Biochemist: A tyrosine sits between two cysteines in a loop of our target, a bacterial type II toxin-antitoxin system MqsA family antitoxin. How does the 70-residue minibinder meet it?

The target sequence is: MHKVQCNYCAGEAFESRQVPYLYEHEGKYLLVPNMPVEVCARCGMEYYDGKTLEETERHFDAIHRHEESPDSMLEVPVKKTAAMA

The starting binder is: ERFIRLRDLIHILWHHLPPEQRRPVRRLLRRFPDPSRPYPFEMRREGDDIFIQVGPYRFRVRGGDAELLP

Structural biologist: Every structure here is computed, and every binding outcome is inferred from those models rather than measured. That tyrosine, target Y8, touches binder I12, L13, F41 and M43. The binder's N-terminal loop runs along target M45, Y47, Y48 and G50. Each mutant is compared with the parent sequence, meaning the best design so far.

Biochemist: What comes of changing the binder's D to N at position 8 and H to R at position 11?

Structural biologist: The predicted effect is strongly positive, and this becomes the parent sequence. In the first helix, D8 sat near the like charge of target E46, whereas neutral N8 rests against E46 and hydrogen-bonds to its backbone. Relief of repulsion is a plausible reason, though R11, without a steady contact, may contribute.

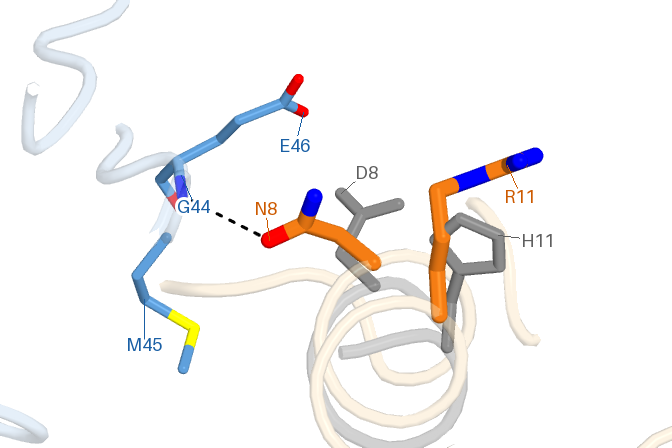
D to N at position 8 and H to R at position 11 near target G44, M45 and E46, with old side chains gray, new ones orange and target residues blue. Only one of the repeated predictions is pictured each time, with dashes for its possible hydrogen bonds; the discussion ignores those that don't recur across predictions.

Biochemist: And L to T at position 9, R to Q at position 45 and V to F at position 61?

Structural biologist: Strongly negative, with no reliable placement predicted. In the parent sequence, L9 touches target M45, while strand residues R45 and V61 engage target Y8. Any of the changes could be responsible.

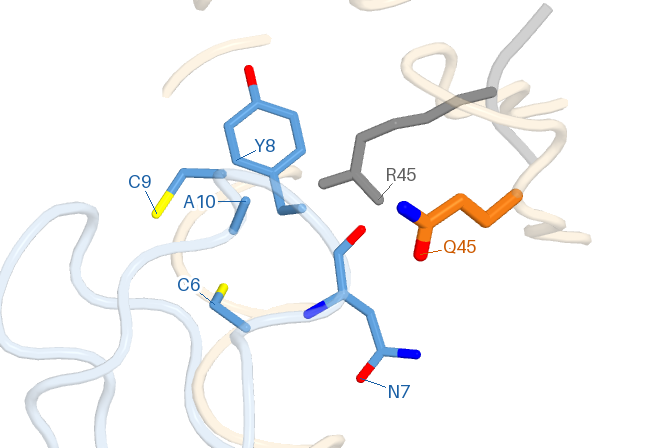
R to Q at position 45, overlaid on the parent's pose near target N7, Y8 and C9.

Biochemist: What about F to Y at position 3, H to K at position 15 and S to N at position 36?

Structural biologist: The predicted effect is positive, and all three changes enter the parent sequence. Y3 keeps the backbone hydrogen bond to target Y48 and still touches G50 and L53, but stops packing against Y48. Binder N8 gains a bond to the target's G44 backbone. Positions 15 and 36 make no lasting contact, and the source of the gain is unclear.

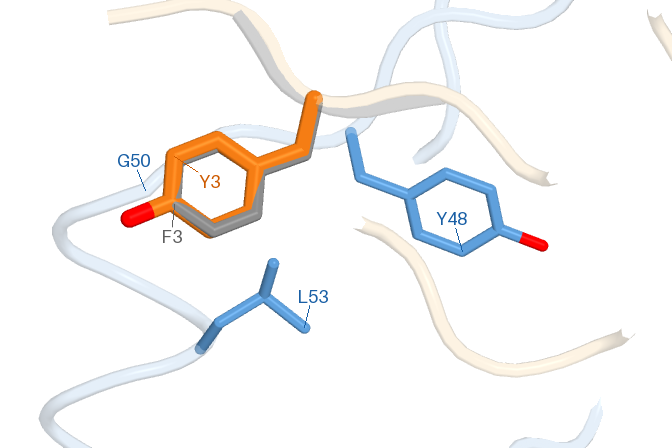
F to Y at position 3 beside target Y48, G50 and L53.

Biochemist: How about R to K at position 5, I to R at position 10 and D to N at position 49?

Structural biologist: That mutant has a large negative predicted effect. K5 retains the contacts with target Y48 but loses the salt bridge to E46, perhaps because lysine lacks arginine's reach and broad charged tip. Binder positions 10 and 49 have no steady target partner but could affect the fold.

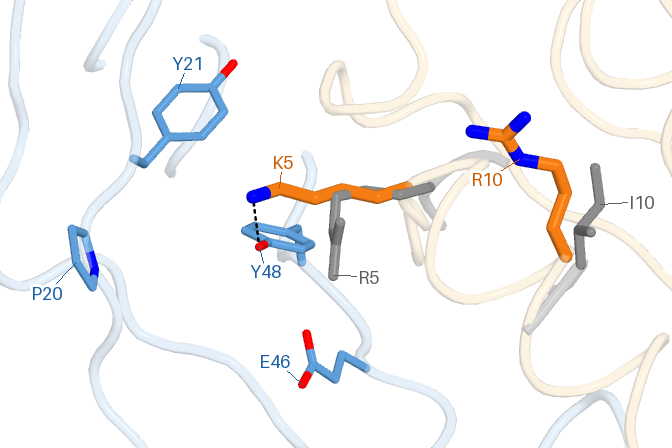
R to K at position 5 and I to R at position 10, with target Y21, E46 and Y48.

Biochemist: Take R to F at position 2, R to H at position 37 and P to V at position 38.

Structural biologist: The prediction is sharply negative for these loop changes. F2 finds new packing but cannot reproduce arginine's hydrogen bonds to target N7 and the Q5 backbone. H37 drops the bond to the target's E24 backbone, and V38 loses target Y21.

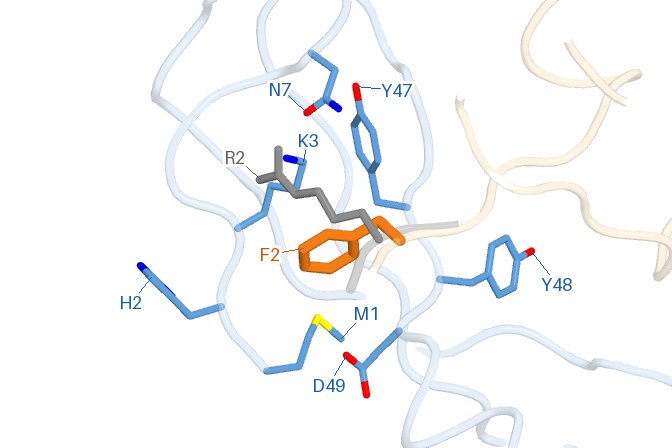
R to F at position 2 among target M1, K3, N7, Y47 and D49.

Biochemist: What follows from E to G at position 1 and F to L at position 32?

Structural biologist: A strongly negative predicted effect, which the contacts don't explain. G1 keeps the backbone bond to target G50, and loop position 32 has no persistent contact either way.

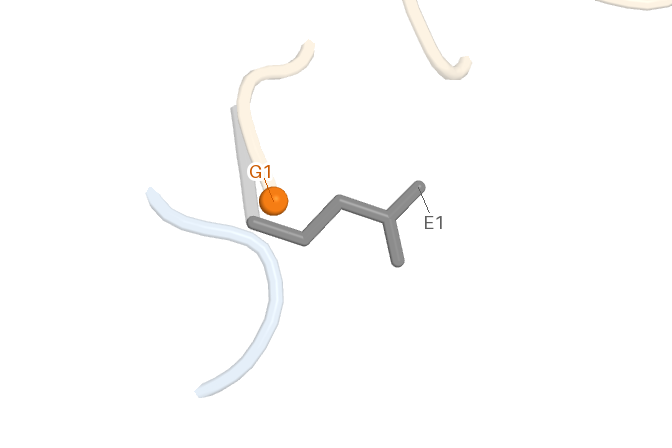
E to G at position 1, with no target residue near enough to draw.

Biochemist: And I to V at position 4, N to H at position 8 and F to L at position 41?

Structural biologist: The predicted effect is very negative. H8 bonds to the backbone of target G44 but no longer to that of E46. V4 still touches target M45 and Y47, and L41 still touches N7 and Y47, though smaller side chains may fill those spaces less well.

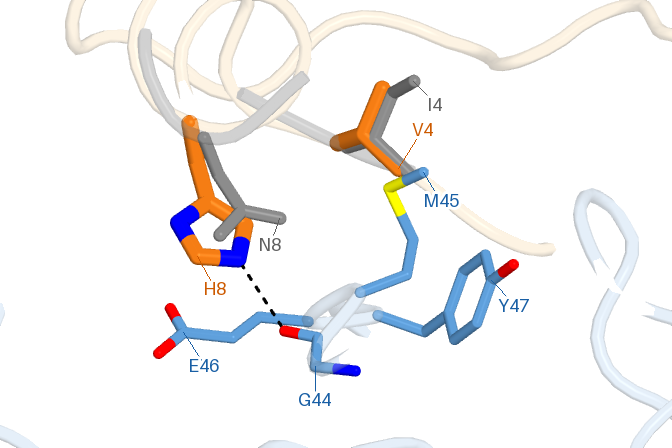
N to H at position 8 and I to V at position 4, along target G44 through Y47.

Biochemist: What of Y to F at position 3, L to I at position 9 and I to V at position 12?

Structural biologist: Conservative as they look, their predicted effect is strongly negative. Each keeps its partners, with F3 adding packing against target Y48 and V12 reaching target C43. Elsewhere, binder I4 loses target Y47 and binder M43 loses target M45, suggesting a shifted fit.

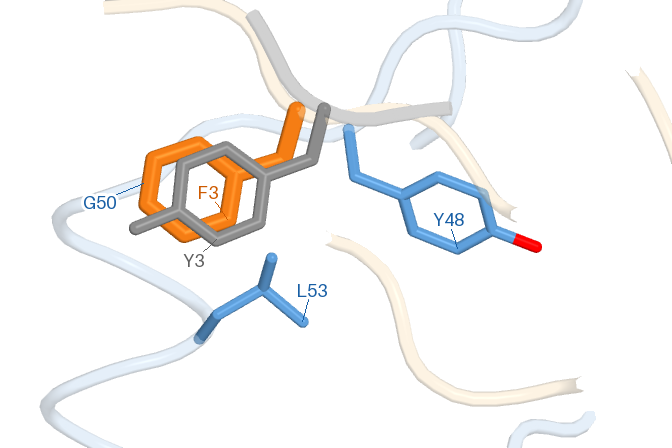
Y to F at position 3 beside target Y48, G50 and L53.

Biochemist: Suppose we have L to A at position 9 and M to R at position 43.

Structural biologist: A large negative effect is predicted. Both positions give up target M45, whose nonpolar side chain probably needs more cover than alanine or a charged residue offers. R43 bonds to the target's N7 backbone, but other polar links disappear, including binder R5's salt bridge.

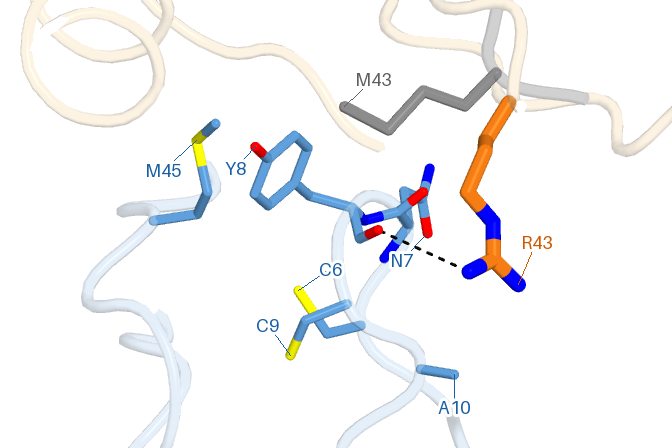
M to R at position 43 near target N7, Y8 and M45.

Biochemist: How do N to Q at position 8 and R to K at position 37 fare?

Structural biologist: Their predicted effect is heavily negative. The longer Q8 keeps the bond to the target's G44 backbone but misses that of E46, and K37 releases target E24. Similar chemistry may not suffice when hydrogen bonds need precise geometry.

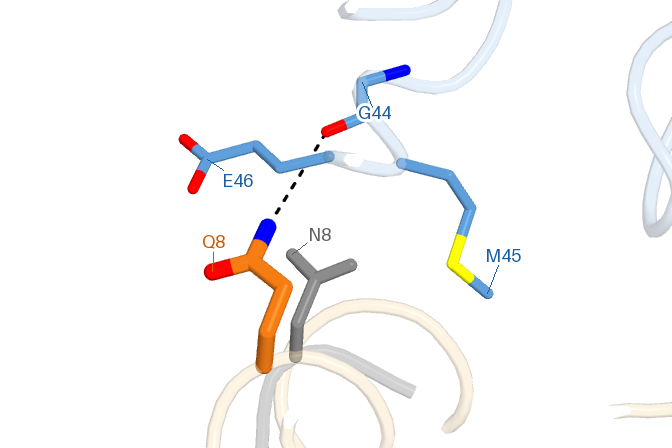
N to Q at position 8 beside target G44, M45 and E46.

Biochemist: And E to G at position 1, L to R at position 6 and A to L at position 66?

Structural biologist: Here the predicted effect is negative. G1 retains its backbone bond, and the other two positions have no steady target contact. The harm may be indirect, since binder I4 loses target M45, R5 its salt bridge and N8 its bond to target G44.

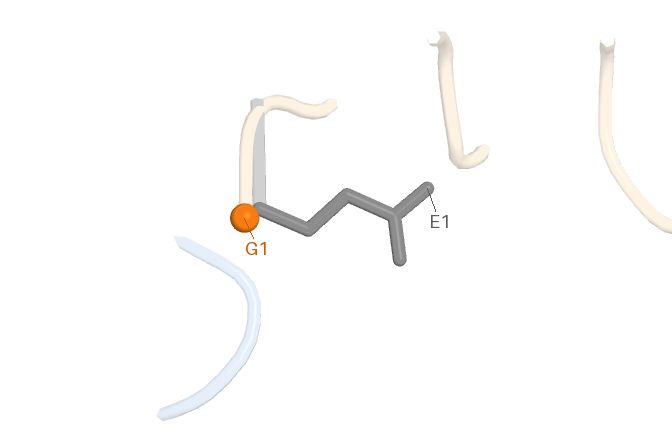
E to G at position 1, with no target residue within drawing range.

Biochemist: What about Y to A at position 3, L to I at position 9 and I to K at position 50?

Structural biologist: The modelled effect is strongly negative. A3 preserves the backbone bond but has no ring to lay against target G50 and L53. In the second strand, K50 trades nonpolar contact with target Y8 for a bond to its backbone. I9 still meets target M45.

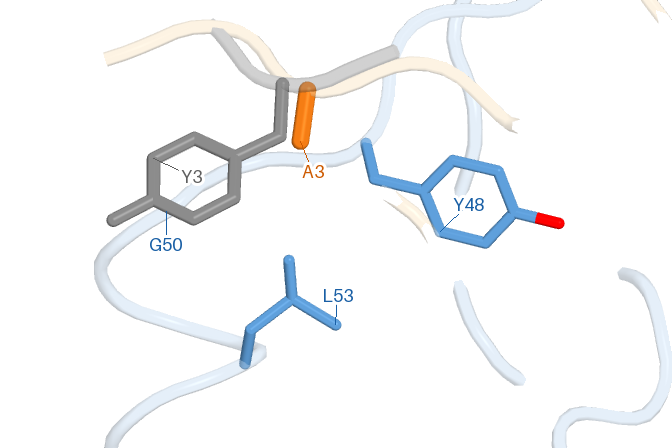
Y to A at position 3 near target Y48, G50 and L53.

Biochemist: Consider Y to L at position 3, N to F at position 8 and M to Q at position 43.

Structural biologist: The predicted effect is severely negative, and no convincing complex emerges. Phenylalanine cannot make N8's side-chain hydrogen bonds, leucine removes Y3's ring, and glutamine adds polarity where M43 met target Y8 and M45. Their shares cannot be separated.

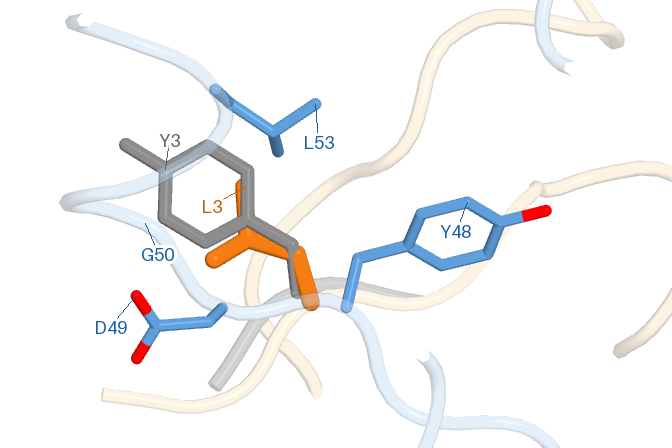
Y to L at position 3 with target Y48, D49, G50 and L53.

Biochemist: And R to D at position 5, L to I at position 9 and I to M at position 50?

Structural biologist: Strongly negative in the prediction, with the binder's placement uncertain. D5 puts an acid where arginine paired with target E46, so repulsion is plausible. The other changes reshape side chains that touched target M45 and Y8.

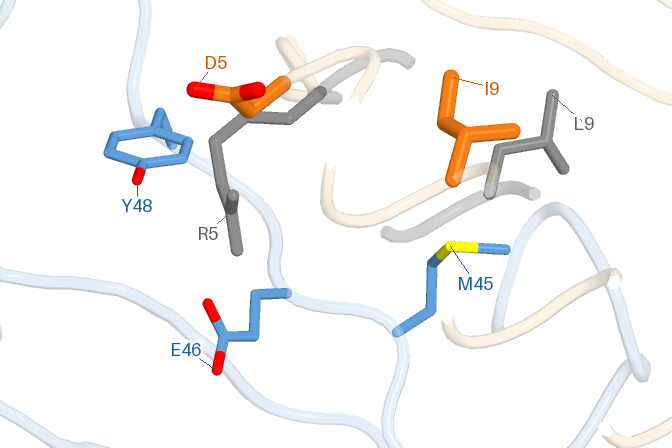
R to D at position 5 and L to I at position 9, with target M45, E46 and Y48.

Biochemist: What happens with H to D at position 16 and F to L at position 41?

Structural biologist: The pair has a large negative predicted effect. D16 hydrogen-bonds to target Y8, which histidine only grazed, and L41 keeps its partners, but binder M43 loses target M45. Both mutants carrying L41 fare poorly, hinting that the ring matters, though neither isolates it.

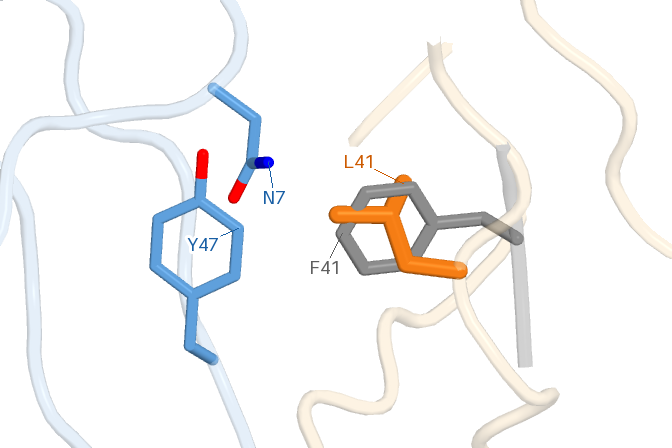
F to L at position 41 beside target N7 and Y47.

Biochemist: How about Y to F at position 3, N to D at position 8 and R to H at position 11?

Structural biologist: For these reversions, the predicted effect is strongly negative. D8 forfeits the bonds to the target backbone and again faces the charge of E46, consistent with repulsion. H11 loses arginine's faint contact with that glutamate, while F3 regains packing against target Y48.

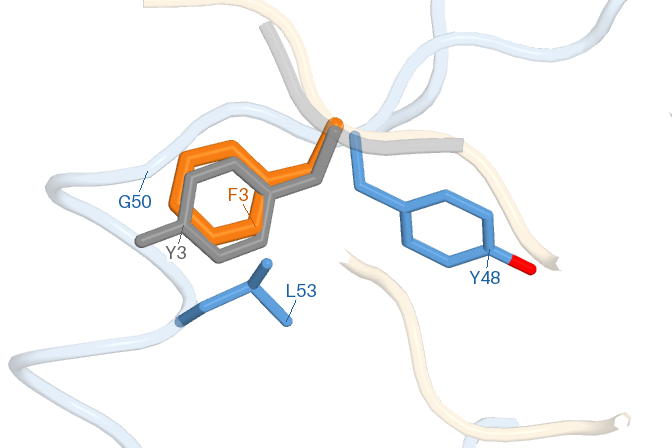
Y to F at position 3 with target Y48, G50 and L53.

Biochemist: And R to Q at position 5 with V to I at position 61?

Structural biologist: The effect is predicted to be very negative. Neutral Q5 holds target Y48 but cannot form the salt bridge to E46, echoing the loss seen with lysine. In the third strand, I61 loses valine's marginal contact with target Y8.

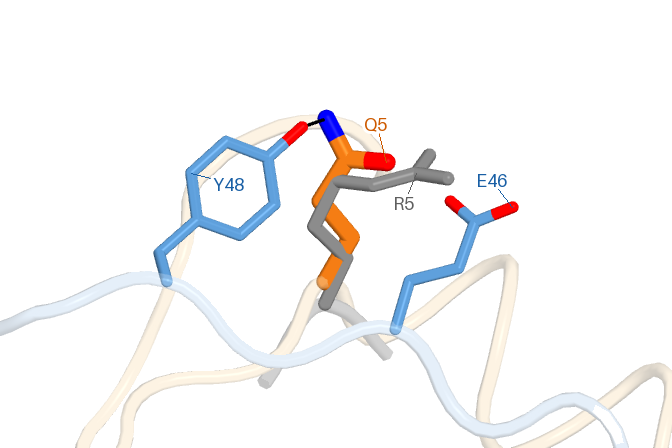
R to Q at position 5 beside target E46 and Y48.

Biochemist: What about R to F at position 2 and M to W at position 43?

Structural biologist: The predicted effect is strongly negative, without a trustworthy bound arrangement. F2 lacks the groups that bonded to target Q5 and N7, and tryptophan may be too bulky for methionine's place among target N7, Y8 and M45.

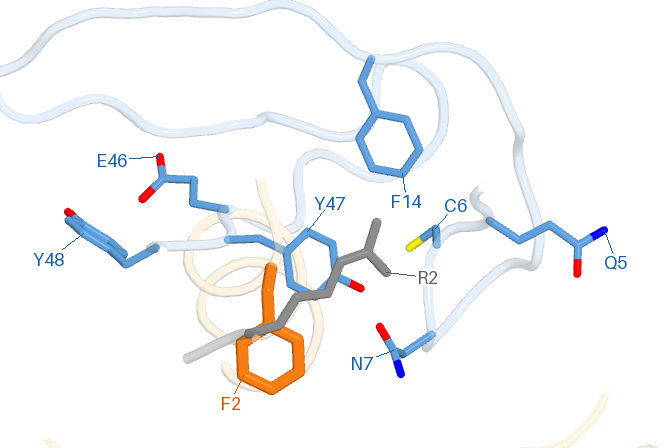
R to F at position 2, overlaid on the parent's pose near target Q5, N7 and Y47.

Biochemist: Which design is best overall?

Structural biologist: The one carrying Y3, N8, R11, K15 and N36, whose predicted effect relative to the start is strongly positive and whose interface is confidently modelled.

Its sequence is: ERYIRLRNLIRILWKHLPPEQRRPVRRLLRRFPDPNRPYPFEMRREGDDIFIQVGPYRFRVRGGDAELLP

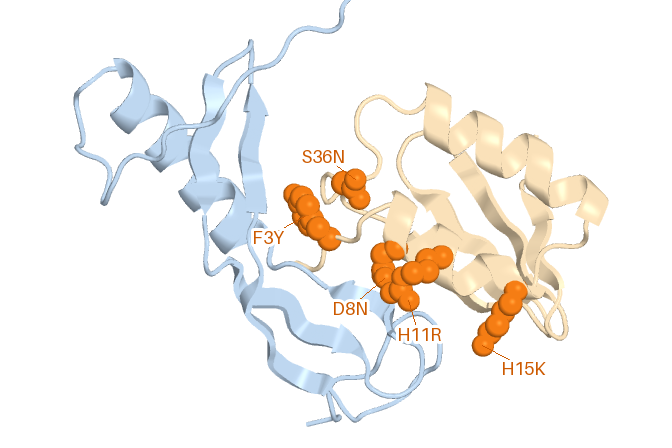
The whole final complex, with the target pale blue, the binder pale orange and side chains that differ from the start as orange spheres.

Biochemist: So what does this target want from a binder?

Structural biologist: Since the changes came in groups, individual preferences are inferences. The predictions favor an N-terminal loop that pairs its backbone with target Y48 and G50, lays the Y3 ring against target G50 and L53, and sets I4 on target M45 and Y47. They favor arginine at binder position 2 for target Q5 and N7, at 5 for E46 and Y48, and at 37 and 45 for the E24 and Y8 backbones. At position 8 they favor asparagine, a short neutral amide that bonds to the target backbone at G44 and E46.

Around target Y8, M45 and Y47, they favor closely fitted nonpolar side chains, supplied by binder L9, I12, L13, F41, M43, I50 and I52, with P38 against target Y21, Y48 and L53. They disfavor acids near target E46, substitutes for the interface arginines, and shrinking, enlarging or charging the nonpolar patch, even when a new hydrogen bond appears in return.